The binder covers a patch of strands and loops, with a little helix, on the surface of GMP synthase [glutamine-hydrolyzing]. This patch mixes nonpolar side chains, charged groups and exposed backbone. The binder, a helical minibinder of 70 residues, meets it mainly through helix 1.

Target sequence: MTTAPLLYVCVRPQLGAAAAEYESFRTAMHLDESRLARHDLVREPLPDDVFERYAGFLVGGSPFNVTDPEATKTDAQRRLEAALARIAERTATGDGPAALFTCYGIGIATRTLGGTVSRAFPEDTGPVAVELTGQASADPLFGALANRFTALTAHKEGTESLPPGAVLLASNDGCPVQAYRVGDRLYATQFHPEPTTKAFTERMAVYRDDGYFDSADYDTIAGRVLSASVTEPTRLLRAFADRFAAA

Starting binder: MTETETQNARDYLKIMFRRLRRLRREAKSSKKAAKKMKKLIKHLLKYQKKLEKKSGSNEIFNEAFKKYLK

A model of the two together, with the target as the first chain:
Amino acid sequence: MTTAPLLYVCVRPQLGAAAAEYESFRTAMHLDESRLARHDLVREPLPDDVFERYAGFLVGGSPFNVTDPEATKTDAQRRLEAALARIAERTATGDGPAALFTCYGIGIATRTLGGTVSRAFPEDTGPVAVELTGQASADPLFGALANRFTALTAHKEGTESLPPGAVLLASNDGCPVQAYRVGDRLYATQFHPEPTTKAFTERMAVYRDDGYFDSADYDTIAGRVLSASVTEPTRLLRAFADRFAAA
Amino acid sequence: MTETETQNARDYLKIMFRRLRRLRREAKSSKKAAKKMKKLIKHLLKYQKKLEKKSGSNEIFNEAFKKYLK
Repeated sequence: MTTAPLLYVCVRPQLGAAAAEYESFRTAMHLDESRLARHDLVREPLPDDVFERYAGFLVGGSPFNVTDPEATKTDAQRRLEAALARIAERTATGDGPAALFTCYGIGIATRTLGGTVSRAFPEDTGPVAVELTGQASADPLFGALANRFTALTAHKEGTESLPPGAVLLASNDGCPVQAYRVGDRLYATQFHPEPTTKAFTERMAVYRDDGYFDSADYDTIAGRVLSASVTEPTRLLRAFADRFAAA
Repeated sequence: MTETETQNARDYLKIMFRRLRRLRREAKSSKKAAKKMKKLIKHLLKYQKKLEKKSGSNEIFNEAFKKYLK
């Protein structure tokens, strides 16, 4: 019995960074290209039949922010945010496709499902400690992870209040909502689960002048990232693929 | 409040009170930590009000305060 593939939903305008993010998800999840399709939502609307074709969705990060002033959002950003809201609504309920929203994506899921997003809990670029909640032990994906682990973050906004019905799965000192689940099939993380430390430093180079860190500190921050032991986020991605898209 | 929402509040308050305890210790020698501590206190007071409206009491908040901040 063969399940439908997963869909990587790209929300990064920089084509090189988008291609690298796709490869990071694919390699972290041990999927070949037939099992992880890709869609450039910055440039193209979702296909009409997207919810019938895929077992689940992986929403990448972006230099966009949910809390960007509305006057500064392009038509492309407004359109892709509306499309991501449809994915969140469709996957938060019922027994249809699954979803994992990461970084920028967690903000869309939060806002869509009745939570709030604000600039109150940013995290500087780099490795951070993440702690699982007590409720995570019963979660099919998070329950197998170490209770404390290192993850890679870079964000200017975060979830201030959880959506109704969300189960808080991970937190830390800098950002109180690091991960949650809604229903059985929608997961969201503030951290980037997919890159190797090397791939993350390459991403940092693409965005070095975008306000995520002082560009003069690139070498210092990259050194800290390369020295970090990042293991559990990759295991989370494998667990997601195994549960929702097993061949 | 559902059982899940109650547990979310307990988990959230545990993390935030542990953070407050740490900032209080650091604030003795750091103006930056003292400023962060004051902002966190304001945030927690707002959260307490929201939680009281949802749950009808301060029991969850007070239990976490006693357990994690003392």

Every structure and outcome here is computed, and none comes from a measurement. Each round edits the current lead, initially the starting binder, and an edit is carried forward only if predicted affinity increases.

## Round 1: N8Y

Binder N8, in helix 1, lies against target L162 and hydrogen-bonds to target Q135 and the backbone of A166 and L168. What does N8Y do?

Prediction: Predicted affinity decreases sharply, and the binder cannot be placed reliably. The ring is probably too large to reproduce the small amide's hydrogen bonds.

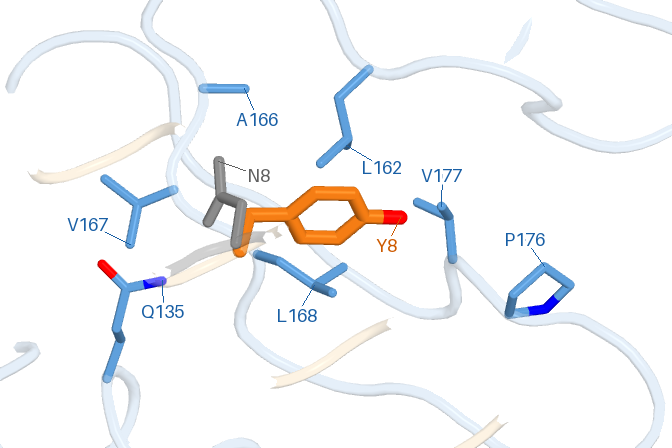
N8Y overlaid on the earlier pose, with the old side chain gray, the new one orange, and target Q135, L162, A166, V167, L168, P176 and V177 blue. Here and below, any dashes link polar atoms that lie close in one sampled model; the text counts only contacts that most of the models share.

## Round 2: E59D

Binder E59, in helix 3, makes no lasting target contact. Does shortening it with E59D matter?

Prediction: Predicted affinity is essentially unchanged. Aspartate keeps the charge and likewise stays clear of the target.

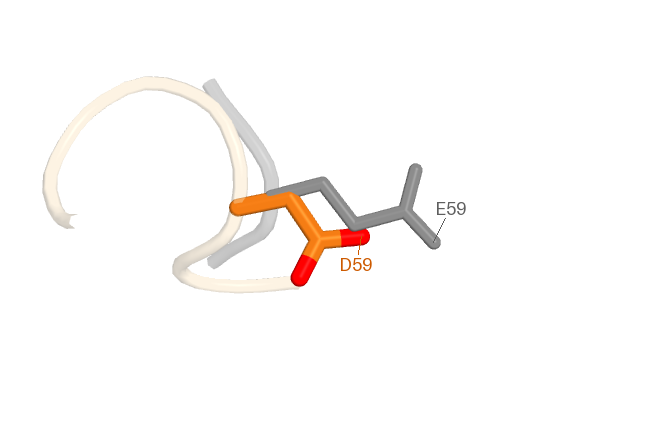
E59D, with no target residue near enough to show.

## Round 3: R19L

In helix 1, binder R19 hydrogen-bonds to the backbone of target D173. How does R19L fare?

Prediction: The variant is predicted to bind about as tightly. Leucine rests against target D173, perhaps making up for the lost bond.

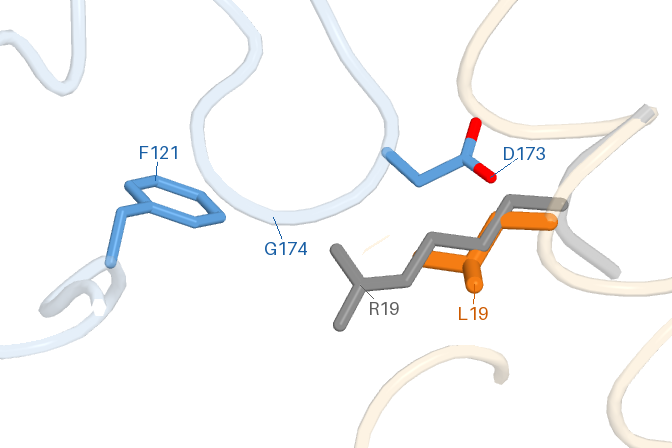
R19L with target F121, D173 and G174.

## Round 4: Y12W

Binder Y12, in helix 1, leans on target P176. What follows from enlarging its ring with Y12W?

Prediction: Predicted affinity holds steady. Tryptophan reaches target L168 as well as P176, so either ring appears to fit.

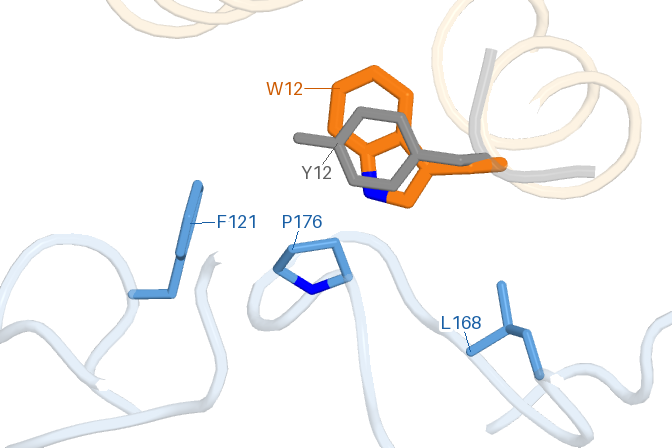
Y12W with target F121, L168 and P176.

## Round 5: N8L

N8L puts a similarly sized nonpolar group in place of the binder amide that bonds to target Q135, A166 and L168. What happens?

Prediction: Predicted affinity is far lower, with no dependable binding geometry. Leucine's side chain cannot hydrogen-bond, which suggests that size alone is not enough here.

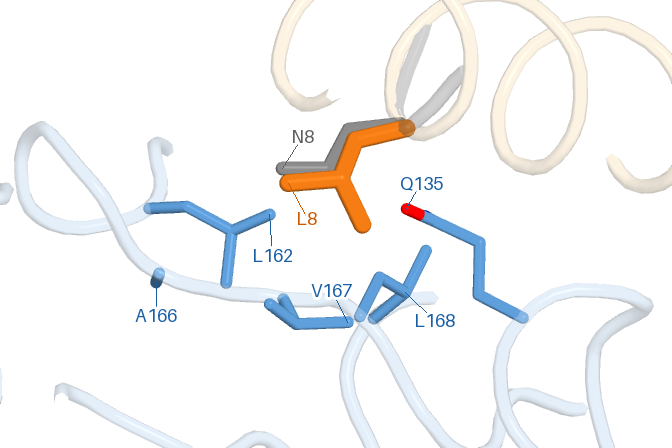
N8L overlaid on the earlier pose, with target Q135, L162, A166, V167 and L168.

## Round 6: R22K

Binder R22, in helix 1, forms a salt bridge with target D173. What is the effect of R22K?

Prediction: There is no clear change in predicted affinity. Lysine only grazes target D173, so this bridge may contribute little.

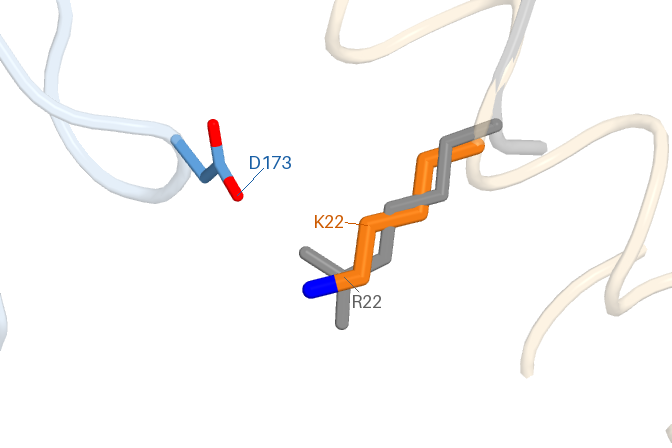
R22K with target D173.

## Round 7: N8M

N8M brings a flexible side chain to where binder N8 touches target L162 and bonds to Q135, A166 and L168. How does it compare?

Prediction: The variant is predicted to bind much more weakly, and its placement is uncertain. As with tyrosine and leucine, the likely cause is the loss of the amide's hydrogen bonds.

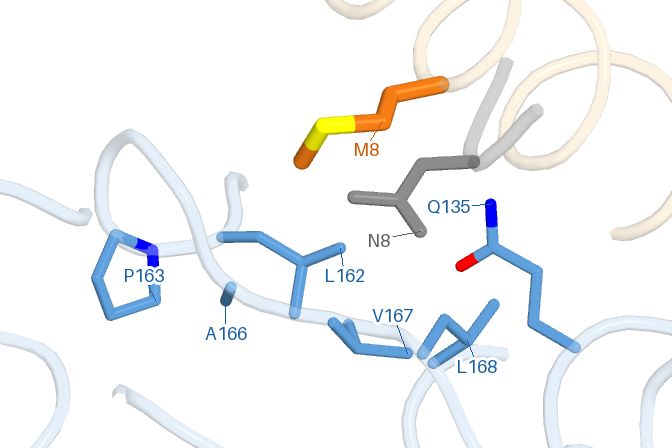
N8M with target Q135, L162, P163, A166, V167 and L168.

## Round 8: R18Q

Binder R18, in helix 1, forms a salt bridge with target E131 but sits near the positive target R148. What does neutralizing it with R18Q do?

Prediction: Predicted affinity stays level. Glutamine makes no persistent contact, while binder D11 gains a hydrogen bond to target Q135. Lost attraction and relieved repulsion may cancel.

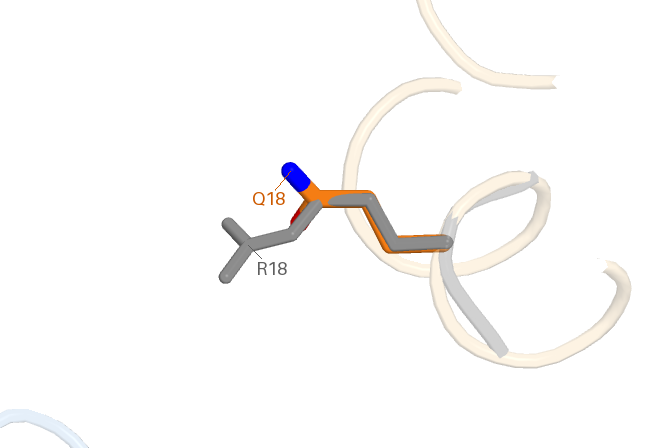
R18Q, with the old binder overlaid on the new pose and no target residue near enough to show.

## Round 9: H43Y

From helix 2, binder H43 touches target F121. Does H43Y make a difference?

Prediction: Predicted affinity is much the same. Tyrosine keeps target F121 and adds E160, so this spot seems to accept either ring.

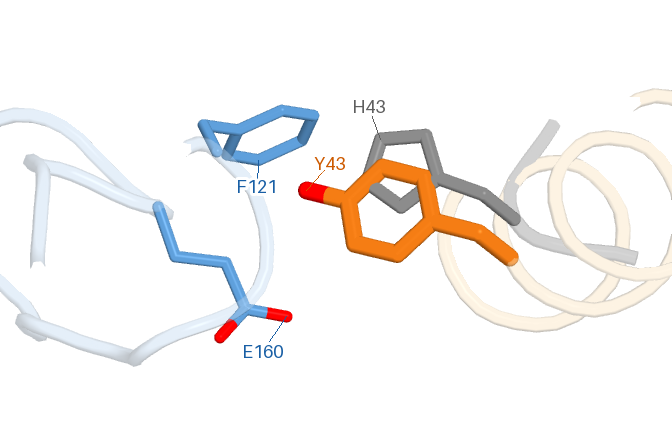
H43Y with target F121 and E160.

## Round 10: D11L

Binder D11, in helix 1, sits against target T133. What comes of making it nonpolar with D11L?

Prediction: Predicted affinity decreases greatly, and no trustworthy bound arrangement emerges. Leucine may be too bulky this close to the target.

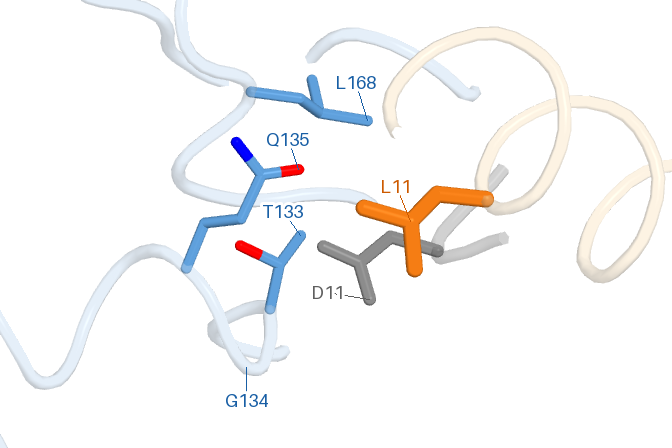
D11L with target T133, G134, Q135 and L168.

## Round 11: M16L

Binder M16, in helix 1, contacts target P176. How does the branched side chain of M16L fare?

Prediction: Predicted affinity increases, and this variant becomes the current lead. Leucine touches both F121 and P176 of the target, and binder Y12 gains target V177. Its compact shape probably fits the two nonpolar rings better.

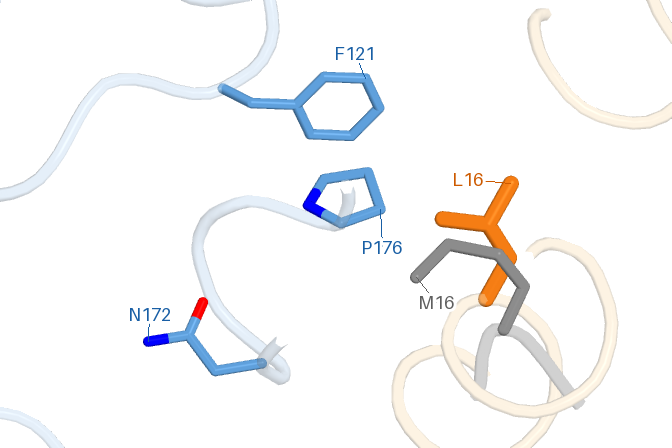
M16L with target F121, N172 and P176.

## Round 12: D11A

D11A trims the binder aspartate lying against target T133 to a methyl group. What is the result?

Prediction: The variant is predicted to bind more tightly, so D11A joins M16L in the current lead. Alanine still meets target T133, and binder I15 gains target N172. Since leucine also removed the charge, small size seems to matter, perhaps letting the helix settle closer.

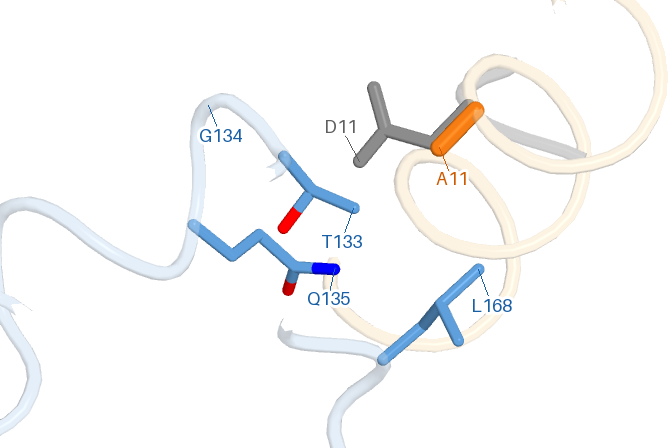
D11A with target T133, G134, Q135 and L168.

## Round 13: Q7E

Binder Q7, in helix 1, rests on target Q135. What does adding a charge with Q7E do?

Prediction: Predicted affinity hardly moves. Glutamate keeps the same contact, presumably because its shape is so similar.

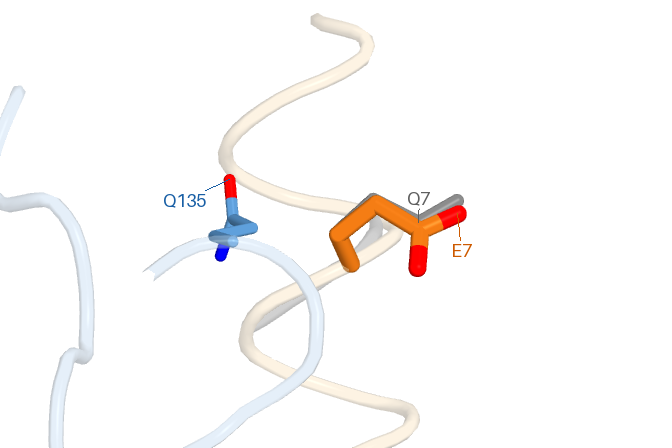
Q7E with target Q135.

## Round 14: R10K

Binder R10 lies in helix 1 without consistently touching the target. Does R10K alter anything?

Prediction: The variant matches the current lead in predicted affinity, or nearly so. Lysine preserves the charge and also stays out of the interface.

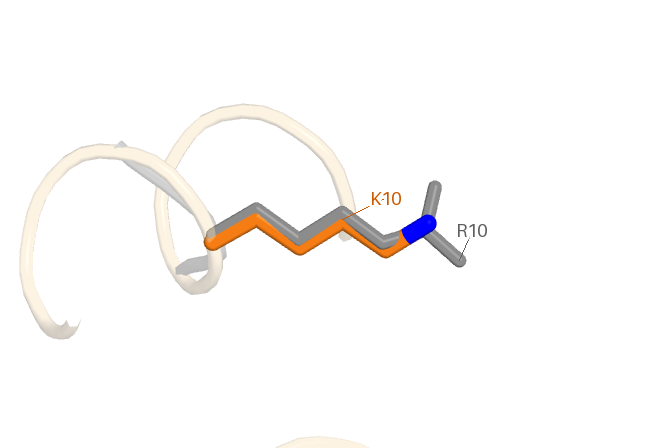
R10K, with no target residue near enough to show.

## Round 15: R18W

In the current lead, binder R18 still pairs with target E131. How does R18W compare?

Prediction: Predicted affinity is much lower. Tryptophan only brushes target E131, and the contacts do not explain so large a loss. Glutamine gave up the same salt bridge harmlessly in the starting binder, so the bulky ring may be at fault.

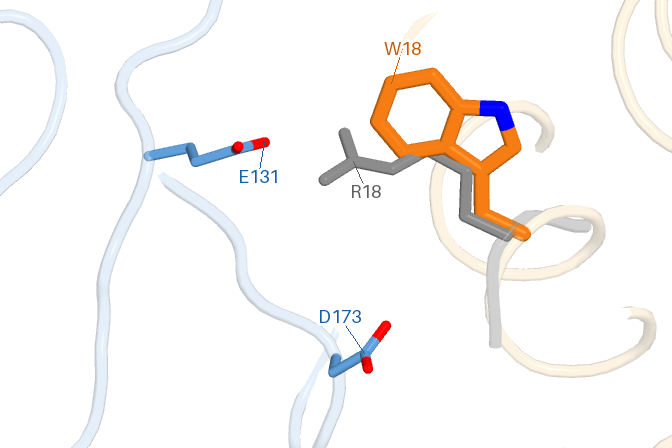
R18W with target E131 and D173.

## Round 16: I15M

Binder I15, in helix 1, lies on target S171, N172 and P176. What happens with the unbranched side chain of I15M?

Prediction: Predicted affinity is higher, and I15M enters the current lead. Methionine keeps those contacts and adds target E131 and D173, probably because its longer, flexible chain follows the surface. The gain comes even though binder K14 now nears the like-charged target R148.

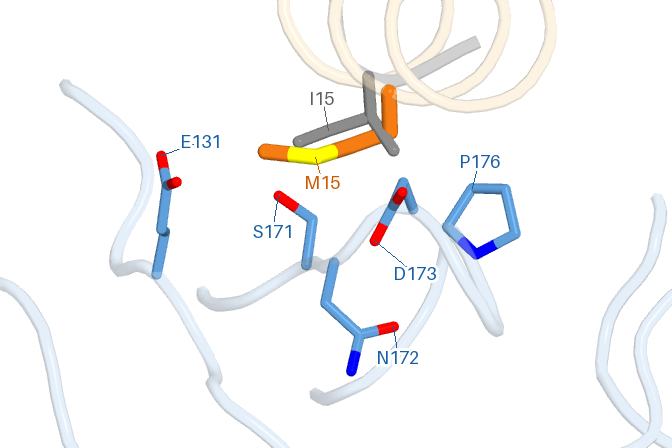
I15M with target E131, S171, N172, D173 and P176.

## Round 17: L16A

Binder L16 spans target F121 and P176. What does shrinking it with L16A do?

Prediction: The variant is predicted to bind far more weakly. Alanine scarcely reaches target P176, and binder R19 loses its bond to the target D173 backbone. Binder L40 picks up target F121 and binder K14 leaves target R148, but neither seems to offset the missing nonpolar bulk.

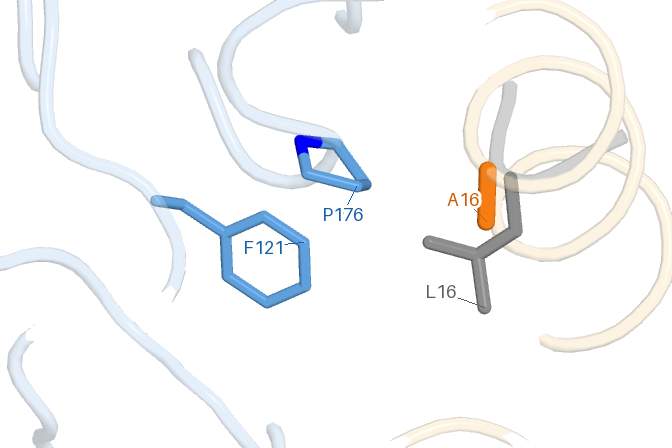
L16A with target F121 and P176.

## What this target wants

The best design is M16L+D11A+I15M, with a confidently modelled interface and far higher predicted affinity than the starting binder.

Final binder: MTETETQNARAYLKMLFRRLRRLRREAKSSKKAAKKMKKLIKHLLKYQKKLEKKSGSNEIFNEAFKKYLK

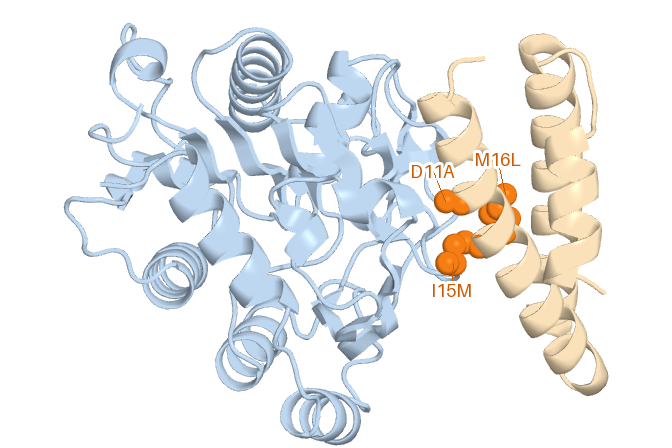
The final complex, with the target pale blue, the binder pale orange and the side chains changed from the start as orange spheres.

The predictions favor an interface carried by binder positions 8, 11, 15 and 16 in helix 1. They call for asparagine at 8, to hydrogen-bond with target Q135 and the backbone of A166 and L168, and a small side chain such as alanine at 11, against target T133. At 15 they prefer flexible methionine, reaching target E131, S171 to D173, and P176. At 16 they prefer leucine, whose nonpolar branches cover target F121 and P176.

Binder positions 7, 10, 12, 19, 22, 43 and 59 each tolerate the one alternative tried, and an added contact does not always raise predicted affinity. The predictions argue against trading the binder's amide at 8 for an aromatic or nonpolar side chain, placing a residue as large as leucine at 11, cutting 16 down to alanine, or putting tryptophan at 18.